User: The target is a ChsH2 C-terminal OB-fold domain-containing protein from Burkholderiaceae.

Target sequence: MMPVPIESARSKYLQGLASGKLLYQFDRVAGVPVFFPREVGPSGRPDALEWRCSAGFGAIYAITVFHPKGRAPYPIVIVELDEGFRLMSTVIGDCAGLSIGSRVRAGFEATADEYRVVFEVVR

Starting nanobody, numbered sequentially along the chain: ELQLVESGGGLVQAGGSLTVSCAASGRSLRRYALAWSRQAPGKERELVAGIRGRDNTKYADTVKGRFTISRDNAKNTLYLQMNSLKPEDTAMYYCAAKKVFTPEDEGNFDYWGQGTQVTVSG

The predicted pose of the binder on its target:
């Protein structure tokens, strides 16, 4: 009847990142990917959501460079994953020539006790 | 920049126990994927145990059930508790850290300590 409460959508997503997996959801009734993990997709039916694992490859959809005071500049990107969903992230490593359409792959960056997805250019 | 210093190695009898420690400075360990690796003379380096995030741990088959990796964020220290030690556990033990990992790049780390020797007699 009740699922074990340790598997909230956000919790499952974060556990995936620590295991090197970029999980996303797909609403089987609405027929679309769902990203930013949630309990209910566009169909309104929680049983319609299916977890899937991205291969982690995509392309830069949008890019800007953020210039924080007292810190090195870094790119803020929207990456479109080959599976058809987008997420906001950054690019690490060599960013020379980075532009819309640049091919990228996911990496998993440790933050304070959690992980986030970041991207590296595929050459 | 992250600095890693191992300690706690020594000589121990087969069947005994030992804890090795890795003190970190310069950066907080909680912001890294962390591991212990070991290297015996004449052998390739072997990943022994890893910890990612709060409690995502992984162990080599040769040490499962005998070794435990843990982290104390307040002390900024990584530990490896080694029980039921065998002569084949004799090696230099290294603490390692990586900011960004991929599944394909397992075993490669950006930061390494100098190592601490563990010798198991008998």
């Amino acid at each position: 009847m009740m699922p074990v409460p340790i598997e909230s959508a956000r919790s499952k997503y974060l556990q995936g990142l620590a295991s090197g997996k970029l999980l996303y959801q797909f609403d089987r009734v609405a027929g679309v990917p769902v990203f930013f993990p949630r309990e209910v997709g566009p169909s309104g039916r929680p049983d319609a959501l299916e977890w899937r694992c991205s291969a982690g490859f995509g392309a830069i959809y949008a890019i800007t460079v953020f210039h924080p005071k007292g810190r090195a500049p870094y790119p803020i990107v929207i990456v479109e994953l080959d599976e058809g969903f987008r997420l906001m992230s950054t690019v690490i490593g060599d960013c020379a020539g980075l532009s819309i359409g640049s091919r990228v792959r996911a990496g998993f960056e440790a933050t304070a006790d959690e992980y986030r997805v970041v991207f590296e250019v595929v050459r | 920049e992250l600095q890693l210093v191992e300690s706690g190695g020594g000589l121990v009898q087969a069947g005994g126990s030992l804890t090795v420690s890795c003190a970190a400075s310069g950066r907080s360990l909680r912001r890294y994927a962390l591991a212990w690796s070991r290297q015996a003379p004449g052998k390739e380096r072997e990943l022994v145990a890893g910890i990612r995030g709060r409690d995502n741990t992984k162990y080599a088959d040769t040490v499962k059930g005998r070794f435990t990796i843990s982290r104390d964020n307040a002390k900024n220290t990584l530990y490896l508790q080694m029980n039921s030690l065998k002569p084949e556990d004799t090696a230099m033990y290294y603490c390692a850290a990586k900011k960004v990992f991929t599944p394909e790049d397992e075993g490669n780390f950006d930061y390494w300590g100098q190592g601490t020797q563990v010798t198991v007699s008998g």

All structures and binding effects here are computed rather than measured.

Would phenylalanine in place of the nanobody's Asn56, with arginine in place of Lys99, be worth keeping?

Reply: No, predicted binding declines sharply. In the starting design, Asn56 in CDR2 rests against target Ala18 and hydrogen-bonds to Ser19, while Lys99 in CDR3 lies against target Glu109 and hydrogen-bonds to the Ala110 backbone. The variant cannot be placed reliably on the target, and neither change can be blamed alone. The starting design remains the incumbent.

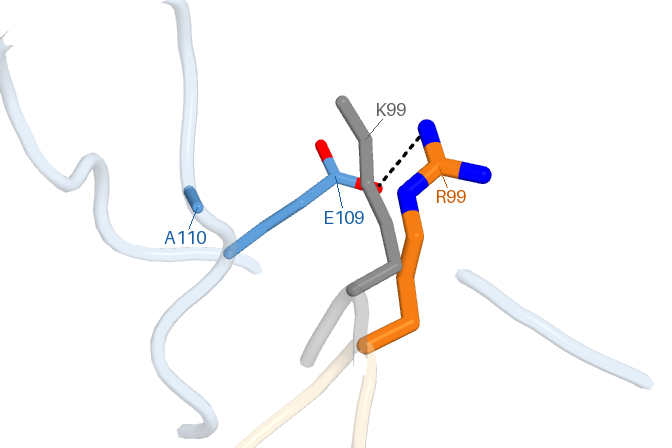
Arginine in place of Lys99 near target Glu109 and Ala110, with the old side chain gray, the new one orange and target residues blue. Each close-up shows one of several predicted models, with close polar atoms joined by dashes; the text goes by what most predictions agree on, which may be fewer bonds.

User: Characterise the binding outcome of tyrosine in place of Val100.

Reply: Impaired binding is predicted. Val100 in CDR3 nestles against target Ile92, Gly107, Glu109 and Val118. Tyrosine gains a hydrogen bond to target Glu120 but loses Glu109, and the nanobody's Arg52 newly leans on target Ala18. The ring may fit this partly hydrophobic patch less well than compact valine, so Val100 stays.

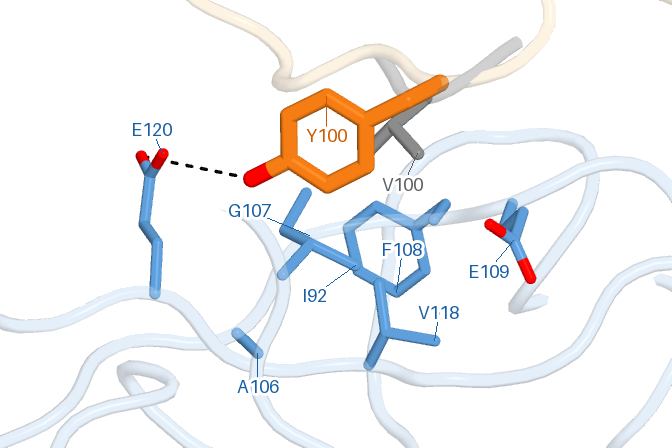
Tyrosine in place of Val100, with target Ile92, Glu109, Val118 and Glu120.

User: Is glutamate in place of Arg54, with histidine in place of Lys99, an improvement on the incumbent?

Reply: No, it is predicted to be a large step backward. Arg54 in CDR2 only grazes target Asp113, whereas Lys99 engages target Glu109 and Ala110. Removing positive charge near these acidic residues could be costly, but the variant has no dependable pose to support that inference.

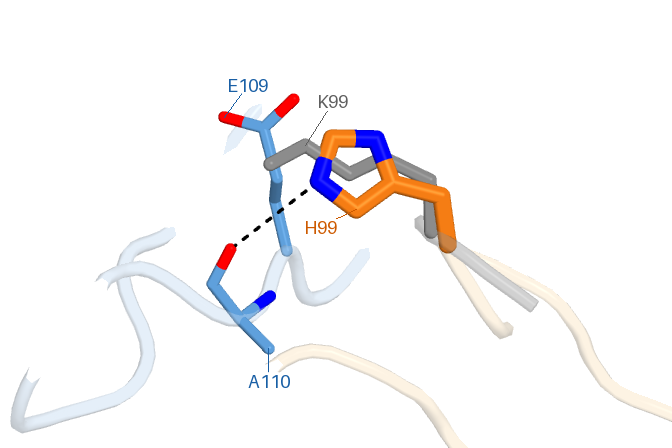
Histidine in place of Lys99, with target Glu109 and Ala110.

User: Is the variant with threonine in place of Val100 going to bind worse?

Reply: Yes, worse in the prediction. Threonine still meets target Ile92 and Glu109 but loses Gly107 and Val118. It resembles valine with a hydroxyl replacing a methyl group, which suggests that nonpolar character matters here as well as shape.

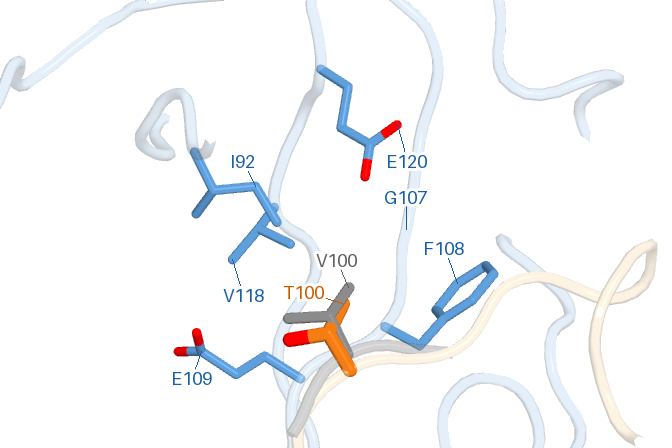
Threonine in place of Val100, with target Ile92, Gly107, Glu109 and Val118.

User: If valine in place of Arg52 were adopted, would it be worth keeping?

Reply: No, modelled binding falls steeply. Arg52 in CDR2 hydrogen-bonds to the backbone of target Ala18 and lies against Tyr115. Valine is short and its side chain cannot donate a hydrogen bond, which may be why no convincing complex emerges.

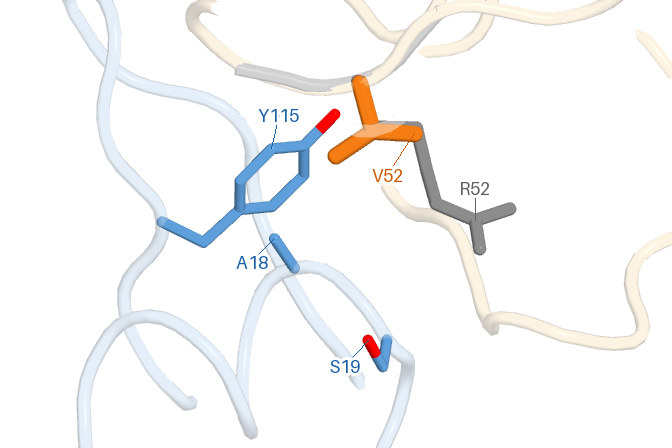
Valine in place of Arg52, overlaid on the incumbent's pose, with target Ala18, Ser19 and Tyr115.

User: Characterise the outcome of isoleucine in place of Gly53 with asparagine in place of Pro103.

Reply: Severely impaired binding is expected. Gly53 in CDR2 brushes target Asp113 and Tyr115, and Pro103 in CDR3 sits against target Gly20. The variant's placement is uncertain. Glycine permits unusual backbone angles and proline restricts them, so either change could distort a loop.

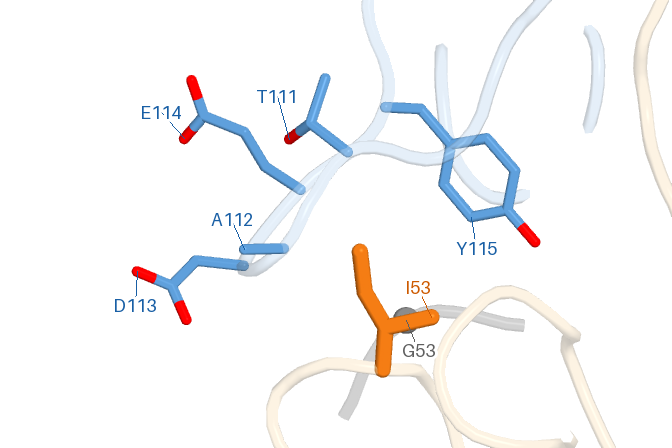
Isoleucine in place of Gly53, with target Asp113, Glu114 and Tyr115.

User: Does valine in place of Arg52, with tyrosine in place of Arg54, improve on the incumbent?

Reply: No, it is a major predicted setback. As with Val52 alone, the arginine that reaches target Ala18 and Tyr115 is gone and no reliable arrangement appears. Tyrosine at position 54, on the fringe near target Asp113, brings no evident rescue.

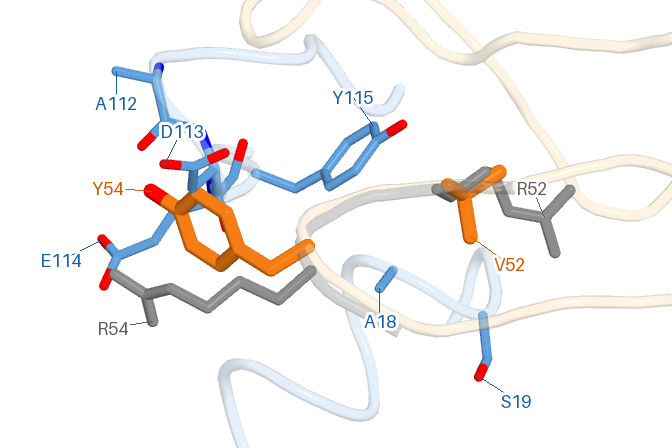
Valine in place of Arg52 and tyrosine in place of Arg54, overlaid on the incumbent's pose, with target Ala18, Asp113 and Tyr115.

User: Is serine in place of Arg31 going to weaken binding?

Reply: No, the variant is predicted to bind about equally. Arg31 in CDR1 rests on target Thr111, while serine only skims Ala110, Thr111 and Ala112. The arginine's contact seems to contribute little, but with no gain the incumbent stays.

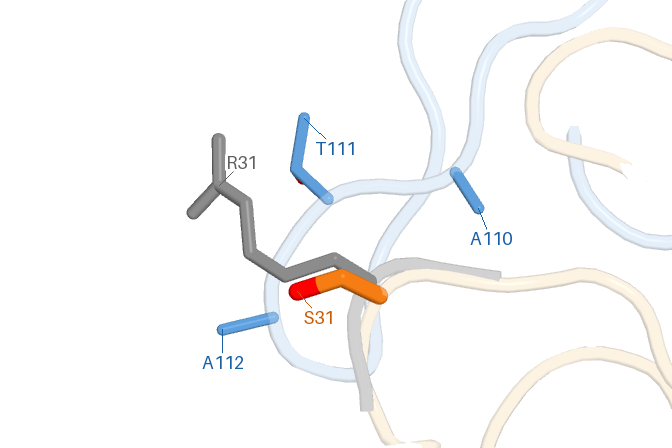
Serine in place of Arg31, with target Ala110, Thr111 and Ala112.

User: Would leucine in place of Val100, with tyrosine in place of Phe101, be worth keeping?

Reply: No, computed binding declines greatly. Val100 fits against target Ile92 and Val118, while Phe101 contacts target Ser19, Gly20, Phe108 and Tyr115 and pairs its backbone with that of Phe108. Leucine's extra length or tyrosine's hydroxyl might crowd this region, but without a trustworthy pose the cause is unresolved.

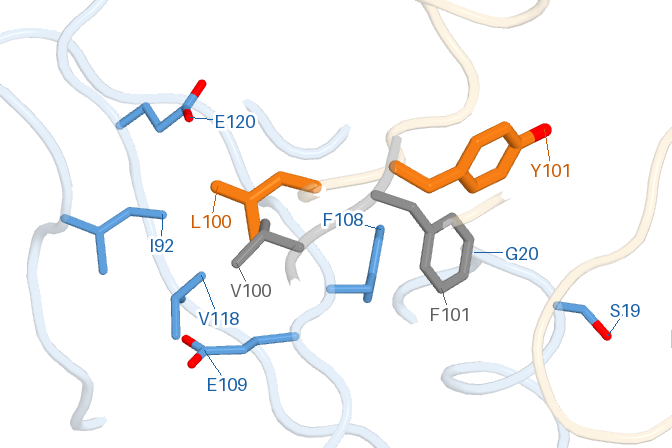
Leucine in place of Val100 and tyrosine in place of Phe101, with target Ser19, Gly20, Ile92, Phe108 and Val118.

User: Characterise the binding outcome of leucine in place of Pro103.

Reply: Predicted binding is badly impaired. Proline lies against target Gly20, and the leucine variant finds no clear position on the target. Since this change comes alone, it suggests that proline's compact ring, or its restraint on the loop, matters.

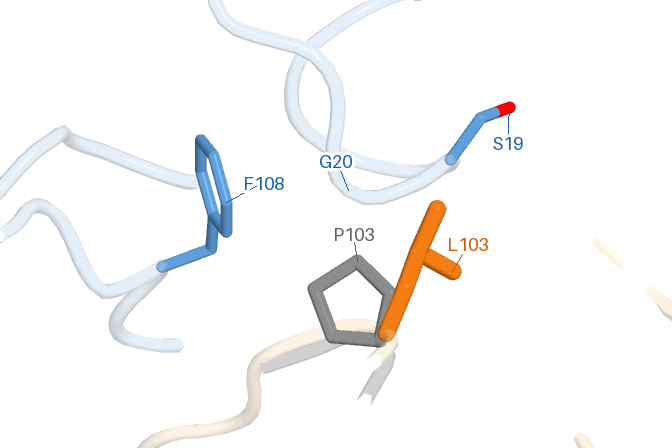
Leucine in place of Pro103, with target Ser19, Gly20 and Phe108.

User: Is tyrosine in place of Thr102 an improvement on the incumbent?

Reply: Yes, a predicted improvement. Thr102 in CDR3 hardly reaches target Ala106 and Gly107. Tyrosine spreads across target Arg105, Ala106, Gly107 and Glu120 and hydrogen-bonds to Glu120, while the nanobody's Arg31 gains contact with target Ala112. The ring probably helps by covering strand surface that threonine leaves open. This variant becomes the incumbent.

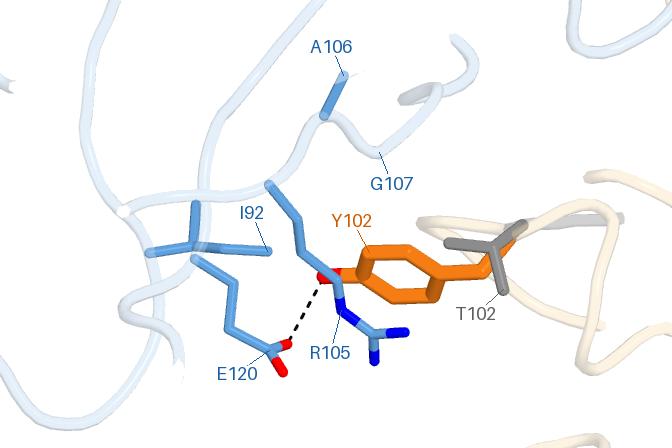
Tyrosine in place of Thr102, with target Arg105, Ala106, Gly107 and Glu120.

User: Is the variant with tyrosine in place of Gly53 going to bind worse?

Reply: Yes, far worse by prediction. Glycine makes only glancing contact with target Asp113 and Tyr115, and the variant yields no credible complex. As with the earlier isoleucine, there may be no room for bulk, or the loop may need glycine's flexibility.

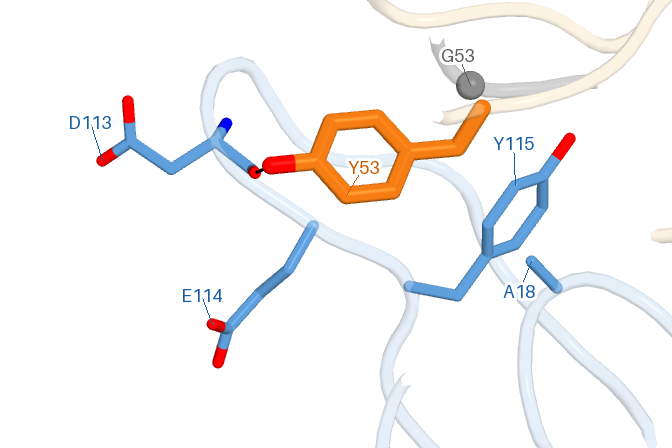
Tyrosine in place of Gly53, with target Ala18, Asp113, Glu114 and Tyr115.

User: Would methionine in place of Arg31, with phenylalanine in place of Arg52, be worth keeping?

Reply: No, modelled binding declines. Position 31 shifts from target Ala112 to Thr111. Phe52 merely grazes target Ala18, losing arginine's hydrogen bond there and its contact with Tyr115. The nanobody's Arg30 also loses its hold on target Asp113, including a salt bridge and a backbone hydrogen bond.

In exchange, the backbones of nanobody Gly53 and Arg54 hydrogen-bond to target Tyr115 and Ala18 respectively, and nanobody Asp105 forms a salt bridge with target Arg105. These gains apparently fail to offset the losses.

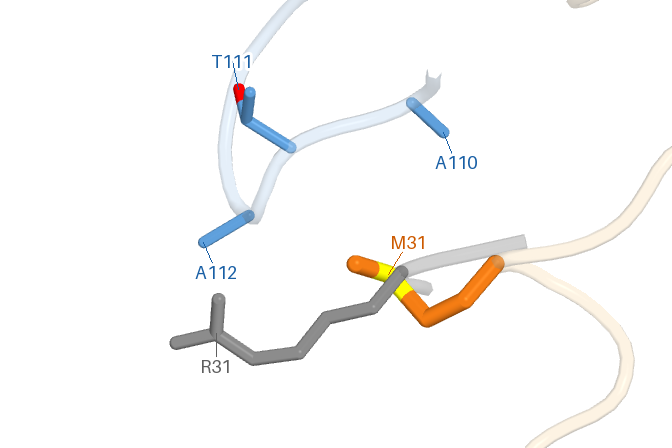
Methionine in place of Arg31, with target Ala110, Thr111 and Ala112.

User: Characterise the binding outcome of isoleucine in place of Val100.

Reply: Impaired binding is predicted. Isoleucine meets target Ile92, Gly107, Glu109 and Val118 just as valine does, so the contacts do not explain the decline. Taken with the other changes here, it hints at a site closely matched to valine.

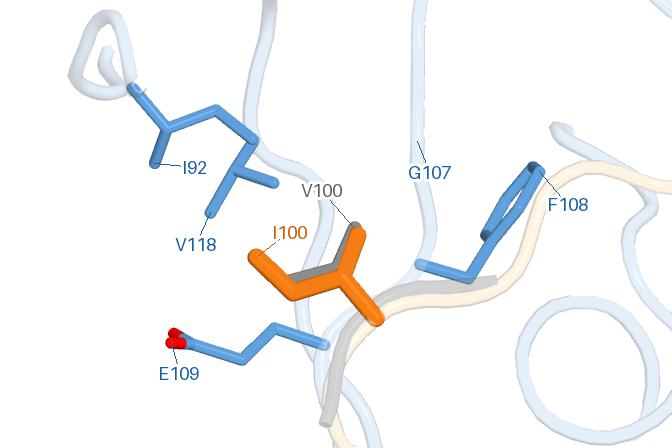
Isoleucine in place of Val100, with target Ile92, Gly107, Glu109 and Val118.

User: Does threonine in place of Ala33, with aspartate in place of Glu104, improve on the incumbent?

Reply: Yes, it is predicted to bind better. Ala33 in CDR1 scarcely meets target Ala110 and Tyr115, whereas threonine, with its hydroxyl, hydrogen-bonds to Tyr115. Asp104 in CDR3 preserves glutamate's salt bridge to target Arg105, and the nanobody's Arg31 loses contact with target Ala112. The new hydrogen bond or the shorter acidic side chain could be responsible, as neither change appears alone. Both join Tyr102 in the incumbent.

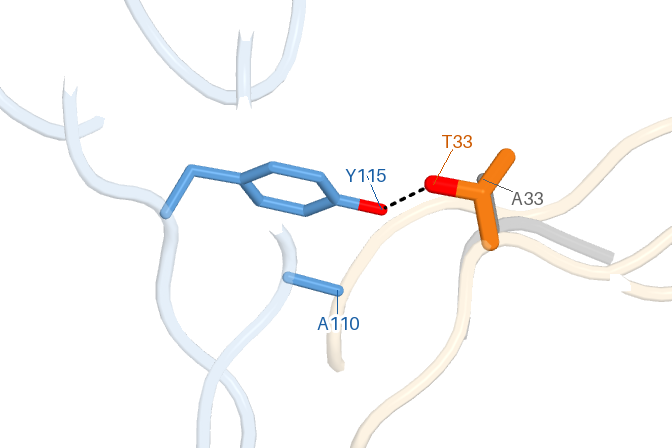
Threonine in place of Ala33, with target Ala110 and Tyr115.

User: Is serine in place of Tyr102, with tyrosine in place of the nanobody's Phe109, going to weaken binding?

Reply: Yes, weaker binding is expected. Serine gives up the ring's coverage of target Arg105, Ala106 and Gly107 and the hydrogen bond to Glu120. Position 109 in CDR3 makes no lasting target contact with either side chain. Losing Tyr102 is therefore the likelier cause, though the pair does not isolate it.

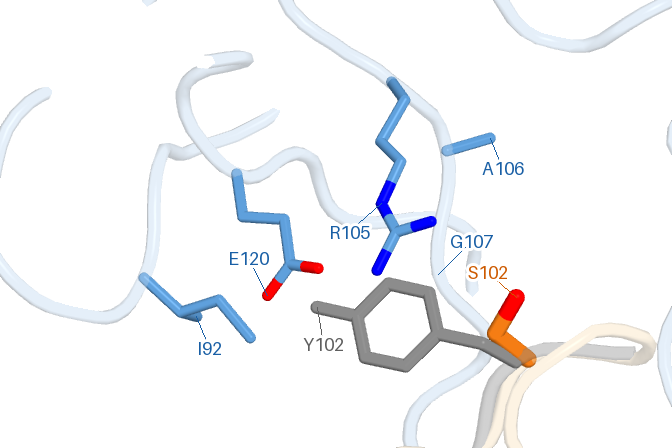
Serine in place of Tyr102, with target Arg105, Ala106, Gly107 and Glu120.

User: Which design is best overall?

Reply: It is the incumbent carrying threonine in place of Ala33, tyrosine in place of Thr102 and aspartate in place of Glu104. It is predicted to bind far better than the start, and its interface is modelled with confidence.

Final sequence: ELQLVESGGGLVQAGGSLTVSCAASGRSLRRYTLAWSRQAPGKERELVAGIRGRDNTKYADTVKGRFTISRDNAKNTLYLQMNSLKPEDTAMYYCAAKKVFYPDDEGNFDYWGQGTQVTVSG

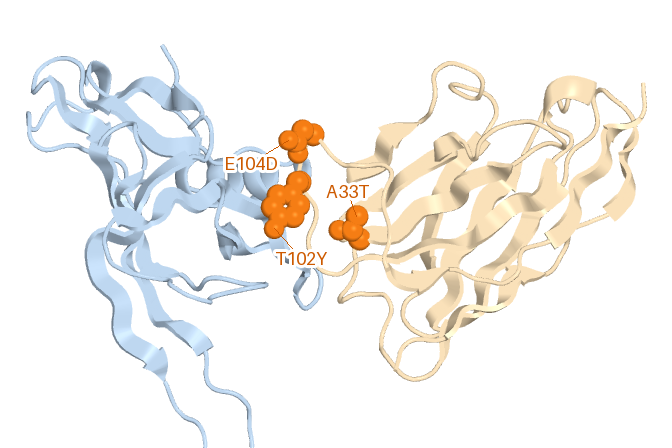
The whole final complex, with the target pale blue, the nanobody pale orange and the side chains that differ from the start as orange spheres.

User: What does this target want from a binder?

Reply: The predictions favor a CDR3 lying along the target strand from Arg105 to Ala110, secured by backbone hydrogen bonds from the binder's Lys99 and Phe101. Within that loop they favor small, nonpolar valine at 100, phenylalanine at 101 against target Phe108 and Tyr115, tyrosine at 102 reaching target Glu120, proline at 103, and an acid at 104 facing target Arg105.

Around it, the favored binder has Arg52 and Asn56 hydrogen-bonding to target Ala18 and Ser19, small, polar Thr33 bonding to target Tyr115, and Arg30 and framework Arg71 engaging target Asp113. Binder position 31 tolerates serine.

The predictions argue against enlarging Val100 or making it polar, putting bulk at Gly53, giving Arg52 a hydrophobic replacement, or replacing Pro103. Changing Asn56, Lys99 or Phe101 also looks risky, though that evidence comes only from paired changes.